# A nanobody against the SCP-2 sterol transfer family protein of Jatrophihabitans endophyticus

The binder covers a largely nonpolar surface of this SCP-2 family protein, built from helices and an adjoining strand and loop, with an arginine lying among the aliphatic side chains.

Target sequence: MATVEECEDALHRLATRLSDNGEAAPRQARVRRTLSCTVRDLGVVFTGLLDDGKLTGIARASDPQAQVRLELGSDDLLELVDGSLRIGPALATGRVKVGAGVRDLLLLRSLL

Starting nanobody, 117 residues: EVQLVESGGGLVQTGGSLRLSCTASGSISRFDIMGWYRQVPGTQYELVAGILFGVLIGYEDSVKGRFTISRDNAKNTLYLQMNSLKPEDTGMYYCAGIEPGSPKLSWGQGTQVTVSS

Folding the sequences together gives this model.
Amino acid sequence: MATVEECEDALHRLATRLSDNGEAAPRQARVRRTLSCTVRDLGVVFTGLLDDGKLTGIARASDPQAQVRLELGSDDLLELVDGSLRIGPALATGRVKVGAGVRDLLLLRSLL
Amino acid sequence: EVQLVESGGGLVQTGGSLRLSCTASGSISRFDIMGWYRQVPGTQYELVAGILFGVLIGYEDSVKGRFTISRDNAKNTLYLQMNSLKPEDTGMYYCAGIEPGSPKLSWGQGTQVTVSS
């Protein structure tokens, strides 16, 4: 079980990774979307803005109308950001839940 | 290089059904995302349905409930089942995919779907 601080730090590491790879991202992944990330075991929500391949505005807040919605455990969030989470099995078993539109599949590919 | 080949298009009446197939020269499980695009004459390409990581399925709103995307790894084939077809579904349908760590979209040659009124 990771801490709220560790989860927030992981999201900032993700933002750095996305910024470093932003110009290499497909054009279809460079859409503007609001993001919420619910950390199930901690009972906290992080919000942010995905725009032009970059994640900005990371905050502890609630946005039930977020266009891209993630729900996962704290340890899984750290693994996701570090690239060690086996995303296919995690999605198939419901360890990671995703709410998004079909046009966001390429964005989700780069995020996850 | 993996080649994608579409088939199953044709002429069908409104309300009819078609099943499109997409066969890969290599293993389709190598793609972390696959999908079907269509182009109605005079318009841009539209992502109709997609599968990400073999699990996350999404549909364009206009086809939701009528179209079903599926993947059969044993047959090395991606399918698009199209039911309750409308004249608005007329267009060239393309199978597409991207391999992990690659920005390159692989496309097939397309298969024509024509829905008569």

Residues are numbered sequentially along each chain, not by an antibody scheme. All structures are models, and every statement about binding is a prediction drawn from the modelled interface, not a measurement. Each variant is built on, and compared with, the best design so far, called the baseline. Mutations are always in the binder.

## CDR2 and the nonpolar face

The first variant combines Phe53→Val in CDR2 with Pro100→Asp in CDR3. Phe53 rests against the target's Ile87, Leu91 and Leu112, while Pro100 only grazes its Arg109. Computed binding goes down. The nanobody shifts: Val53 meets the target's Gly88, Asp100 pairs with its Arg86, and framework tyrosines make new contacts as binder Leu52 and Val55 lose some of theirs. The new salt bridge apparently does not make up for the disturbed CDR2 packing.

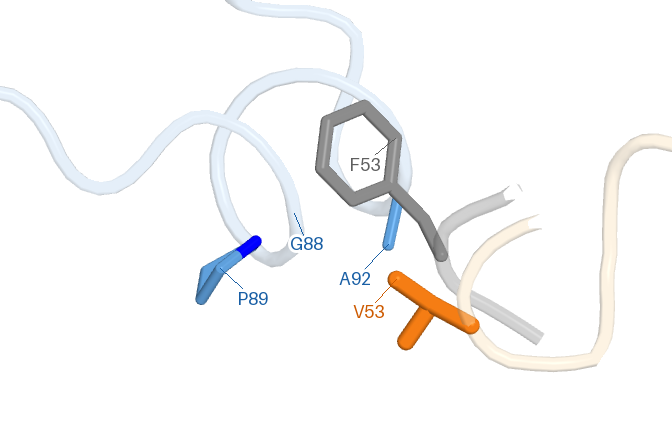
Phe53→Val near target Gly88, Pro89 and Ala92, with the old binder laid onto the new pose, the old side chain gray, the new one orange and target residues blue. Only one of the repeated predictions is pictured each time, with dashes for its possible hydrogen bonds; only those that persist from model to model count as bonds in the text.

Tyr59→Asn changes a CDR2 residue that hardly reaches the target's Val102. The variant scores far below the baseline and has no reliable pose. So faint a contact does not explain this; the tyrosine may support the nanobody's own structure.

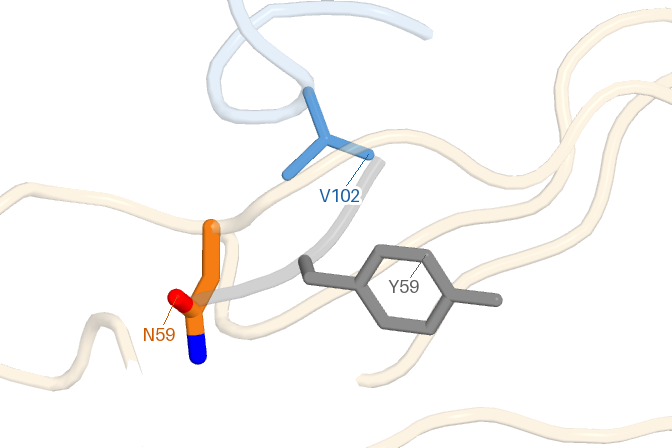
Tyr59→Asn beside target Val102.

Phe53→Glu puts a carboxylate in place of the ring that contacts target Ile87, Leu91 and Leu112. The predicted loss is large, and the binder cannot be placed with confidence. Burying a charge among these aliphatic side chains is probably costly.

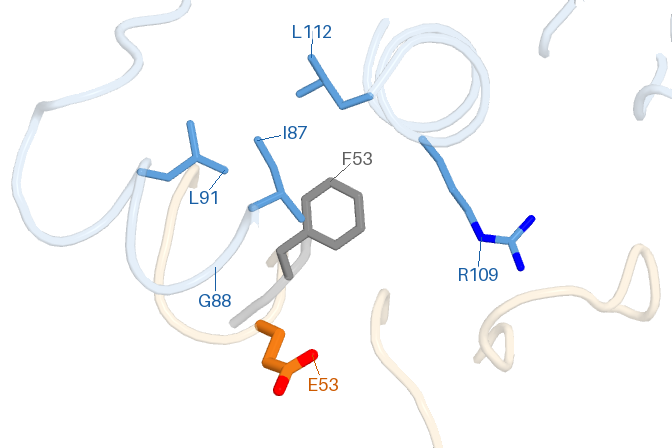
Phe53→Glu with target Ile87, Leu91, Arg109 and Leu112.

Val55→Pro alters the CDR2 residue lying against the target's Leu91 and Ala92. The calculation strongly disfavors it and settles on no clear pose. Proline is still nonpolar, so its restricted backbone and missing amide hydrogen are the likelier problem.

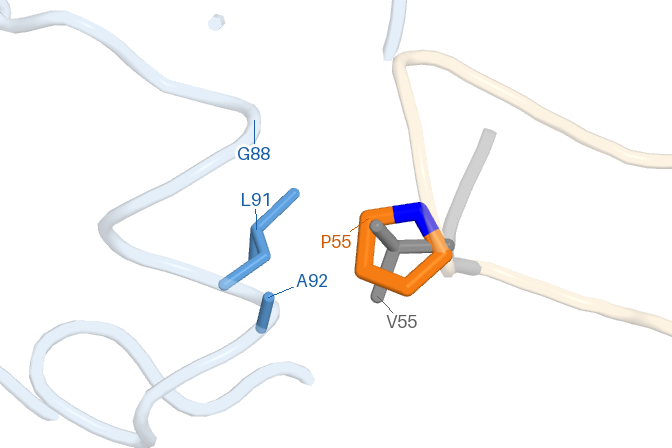
Val55→Pro with target Gly88, Leu91 and Ala92.

Phe53→Ser removes the ring from target Ile87, Leu91 and Leu112, and Gly58→Gln adds a side chain where the binder just brushes target Val102 and Leu105. The pair underperforms badly in silico, leaving the docking uncertain. Lost packing at 53 or crowding at 58 could each be responsible.

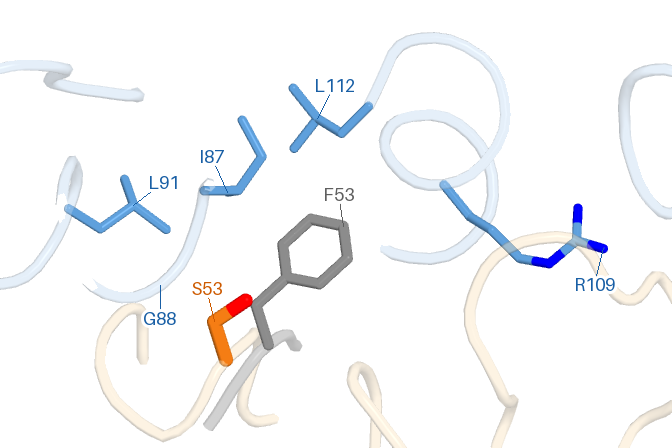
Phe53→Ser with target Ile87, Leu91, Arg109 and Leu112.

## The contacts around target Arg109

Asp32→Ala in CDR1 comes with Glu99→Tyr in CDR3. Asp32 forms a salt bridge with the target's Arg109, and Glu99 makes a backbone hydrogen bond to the same residue. Computed binding falls sharply, and no dependable pose emerges. Removing two acidic groups near an arginine is a plausible cause, though their effects cannot be separated.

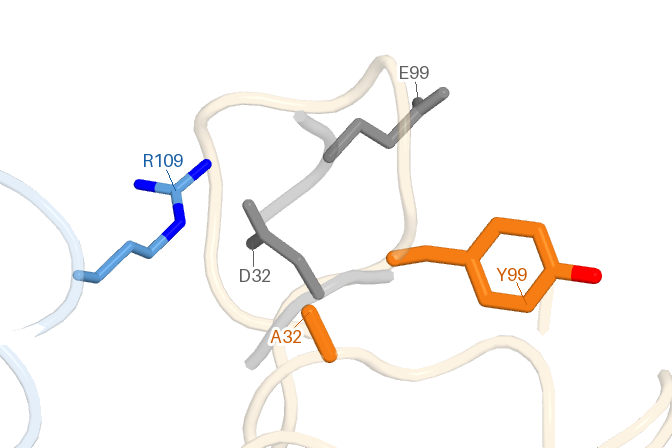
Asp32→Ala and Glu99→Tyr around target Arg109.

## CDR2 along the strand and helices

Leu56→Trp enlarges a CDR2 side chain that touches the target's Leu91 and Val98. This variant scores far above the baseline and replaces it. Trp56 lies against target Val98, Ala100, Leu105 and Leu108 and hydrogen-bonds to the Val98 backbone. Elsewhere, binder Leu47 gains a contact with target Leu105, and Phe53 with Arg109. The indole seems well suited here, offering a broad nonpolar face and an NH donor that leucine lacks.

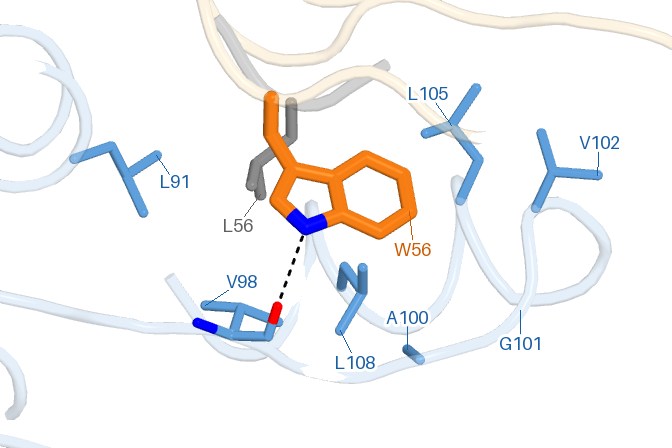
Leu56→Trp among target Leu91, Val98, Ala100, Leu105 and Leu108.

Gly50→Lys and Leu52→Gln are both in CDR2, where Gly50 barely meets target Val102 and Leu105, and Leu52 sits against Leu108 and Arg109. The result is a large predicted loss, without a trustworthy pose. Both put polar groups against a greasy surface, and the lysine may also lack room.

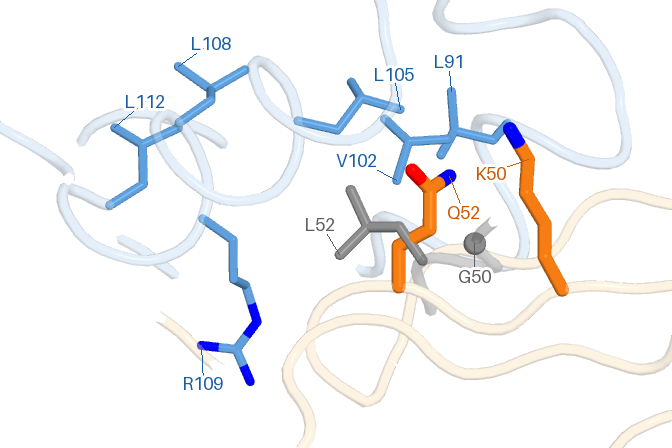
Leu52→Gln and Gly50→Lys near target Val102, Leu105, Leu108 and Arg109.

Trp56→Leu is paired with Ser102→Lys in CDR3. The tryptophan spans target Val98, Ala100, Leu105 and Leu108, and the serine makes a backbone hydrogen bond to Arg109. The variant is disfavored by the calculation. Lys102 keeps that bond, but Leu56 reaches only target Leu91 and Val98, and the contacts gained by binder Leu47 and Phe53 disappear. This points to position 56 as the likelier cause.

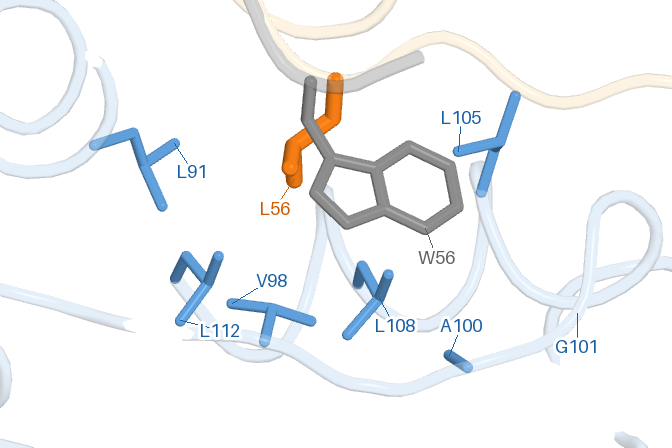
Trp56→Leu with target Leu91, Val98, Ala100, Leu105 and Leu108.

Phe53→Leu swaps an aromatic side chain, now touching target Ile87, Arg109 and Leu112, for an aliphatic one. It scores well below the baseline, a large drop. Leu53 retains only Ile87, which suggests that being nonpolar is not enough and that the ring's reach and flat shape matter.

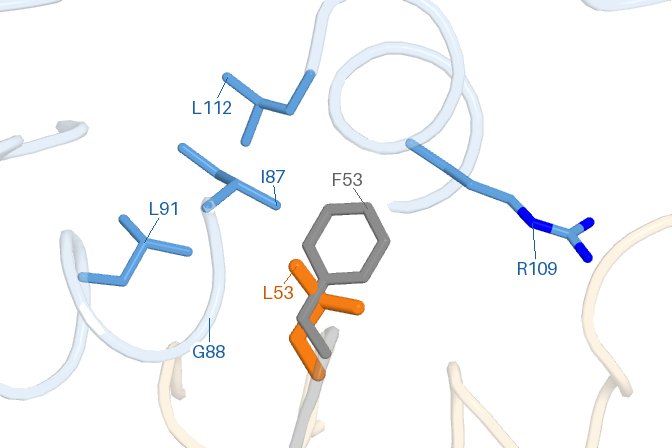
Phe53→Leu with target Ile87, Arg109 and Leu112.

Ile51→Thr changes a residue that scarcely touches target Leu105, while Trp56→Met replaces the indole that binds the Val98 backbone and covers its neighbors. Computed binding drops steeply, and the pose becomes uncertain. Methionine cannot donate the side-chain hydrogen bond, and threonine may also loosen the nanobody's own packing.

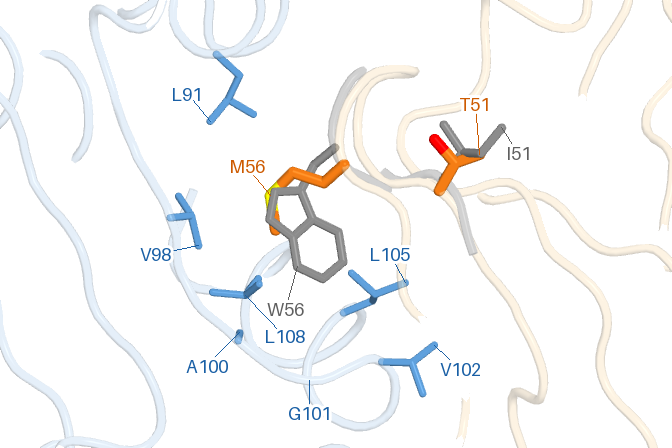
Trp56→Met and Ile51→Thr near target Val98, Ala100, Leu105 and Leu108.

## Target Arg109 and its nonpolar neighbors

Asp32→Thr replaces the salt-bridge partner of target Arg109, and Gly101→Gln changes a CDR3 residue that only skims that arginine. The variant underperforms in silico. Neither new side chain makes much contact with Arg109, so the missing charge pair is the simplest explanation, although losing the glycine could contribute.

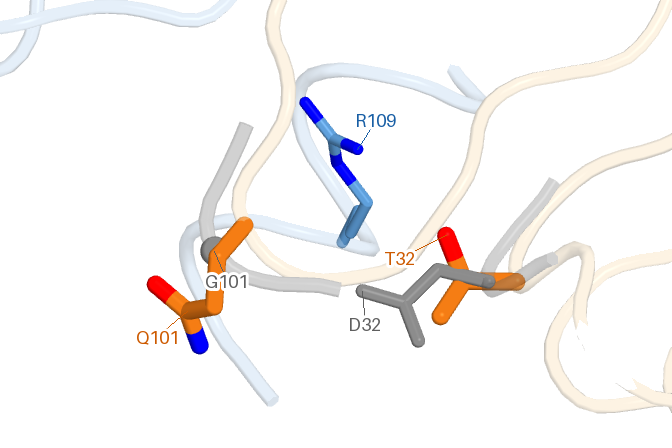
Asp32→Thr and Gly101→Gln beside target Arg109.

Phe53→Gly with Trp56→Leu replaces two CDR2 rings, one against target Ile87, Arg109 and Leu112, the other across the Val98 to Leu108 patch. The calculation disfavors this heavily and finds no convincing pose. Much of the nonpolar contact surface is presumably gone.

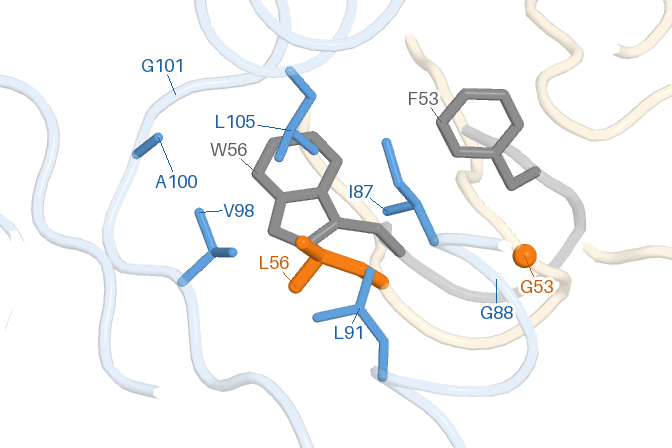
Trp56→Leu and Phe53→Gly with target Ile87, Leu91, Val98 and Leu105.

Phe53→Ile and Val55→Tyr move the aromatic ring along CDR2, from the site against target Ile87, Arg109 and Leu112 to the one against Leu91 and Ala92. A large predicted loss follows, with no reliable placement. Isoleucine may fall short as leucine did, and tyrosine may be too bulky against the helix.

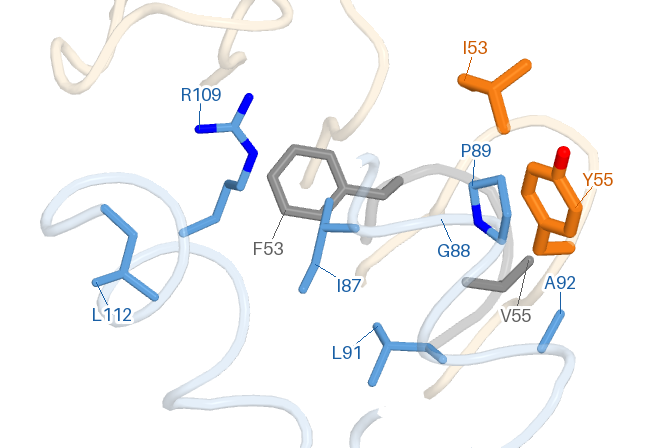
Val55→Tyr and Phe53→Ile with target Ile87, Leu91, Ala92 and Leu112.

## CDR2 and CDR3 around the rim

Gly58→Ala adds a methyl group where the binder grazes target Val102, and Pro103→Asn changes a CDR3 residue with no consistent target contact. Computed binding goes up, and both mutations enter the baseline. Ala58 now packs against Val102, while Asn103 touches target Pro26 and hydrogen-bonds to Arg109 and the Ala24 backbone. Binder Trp56 picks up target Leu91, though Leu47 loses Leu105. Both mutations add contacts, so either may account for the gain.

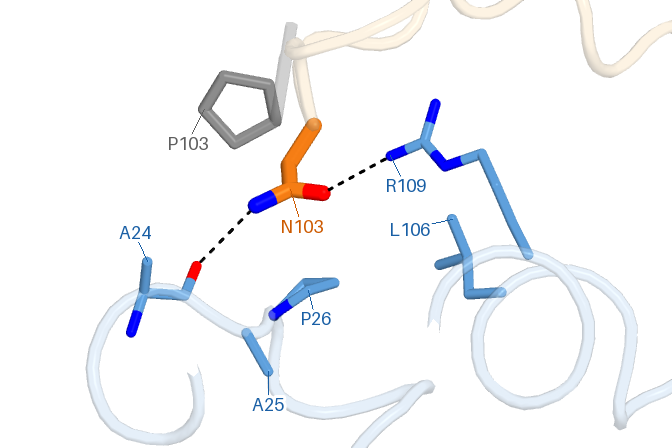
Pro103→Asn with target Ala24, Pro26 and Arg109.

Trp56→Leu, this time alone, replaces a ring that touches target Leu91, Val98, Ala100, Leu105 and Leu108. The variant scores far below the baseline. Leu56 keeps only Val98 and Leu105 and has no bond to the Val98 backbone. Binder Phe53, Ala58 and Ile98 find new contacts, but Phe53 and Asn103 lose theirs with target Arg109. This isolates the tryptophan's value, which probably comes from both its area and its hydrogen bond.

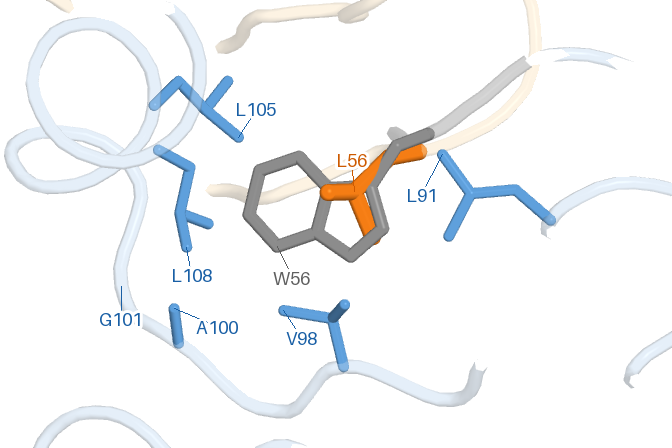
Trp56→Leu with target Leu91, Val98, Ala100, Leu105 and Leu108.

Pro100→Lys and Asn103→Phe both lie in CDR3. The proline hardly touches target Arg109, whereas the asparagine contacts Pro26 and bonds to Ala24 and Arg109. The pair outperforms the baseline in silico and is carried forward. Lys100 remains peripheral, and Phe103 trades the hydrogen bonds for packing against target Ala24, Ala25, Pro26 and Leu106. That nonpolar fit is the likelier source of the gain, though the two mutations are not tested separately.

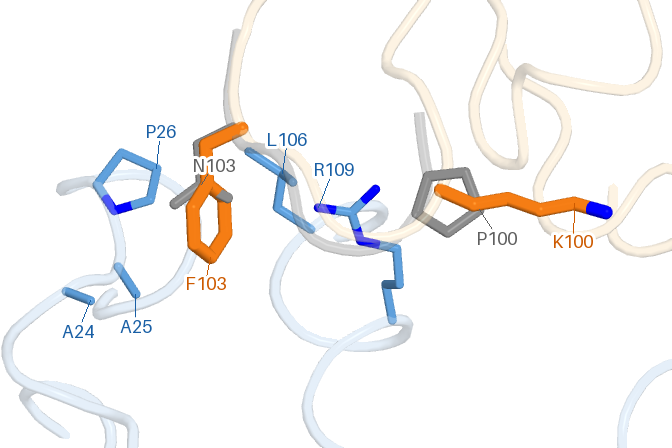
Asn103→Phe and Pro100→Lys near target Ala24, Ala25, Pro26, Leu106 and Arg109.

Leu52→Phe enlarges the side chain against target Leu108 and Arg109, while Phe103→Gln takes the ring away from Ala24, Ala25, Pro26 and Leu106. Computed binding goes down a long way, and the pose is unresolved. Crowding at 52, lost packing at 103, or both could explain it.

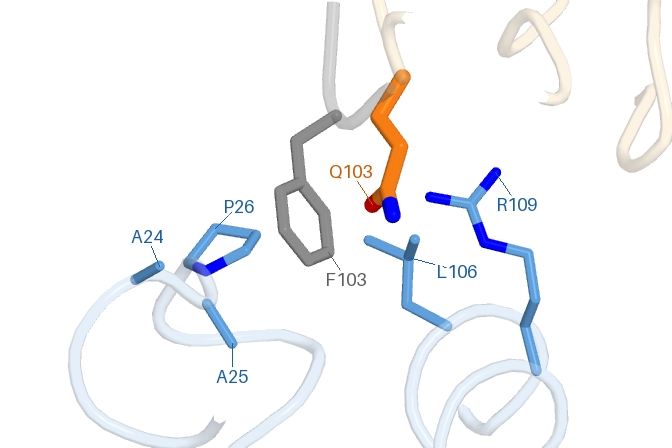
Phe103→Gln with target Ala24, Ala25, Pro26 and Leu106.

## What the target wants from a binder

The best design carries Leu56→Trp, Gly58→Ala, Pro100→Lys and Pro103→Phe. It scores far above the starting nanobody, and its interface is modelled with confidence.

Final sequence: EVQLVESGGGLVQTGGSLRLSCTASGSISRFDIMGWYRQVPGTQYELVAGILFGVWIAYEDSVKGRFTISRDNAKNTLYLQMNSLKPEDTGMYYCAGIEKGSFKLSWGQGTQVTVSS

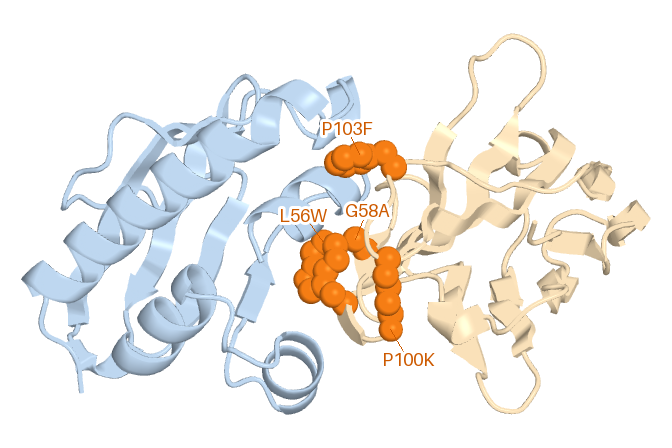
The final complex, with the target pale blue, the binder pale orange and side chains that differ from the start shown as orange spheres.

The predictions favor two aromatic anchors in CDR2. Phe53 spans target Ile87, Arg109 and Leu112, and Trp56 covers Leu91, Val98, Ala100, Leu105 and Leu108 while bonding to the Val98 backbone. Every variant replacing either ring scores lower. Around them, the favored design keeps modest nonpolar side chains at binder positions 33, 47, 52, 55 and 58. With less certainty, since the evidence comes from paired mutations, the predictions also favor an acid at 32 for target Arg109 and a ring at 103 for the Ala24 to Pro26 loop and Leu106. Binder Glu99 and Ser102 hold Arg109 through backbone hydrogen bonds.

The calculations argue against charge or smaller side chains at 53, leucine at 56, proline at 55, and asparagine in place of Tyr59. Long polar residues at 50, 52 and 58 also look unpromising, although each is seen only alongside another mutation.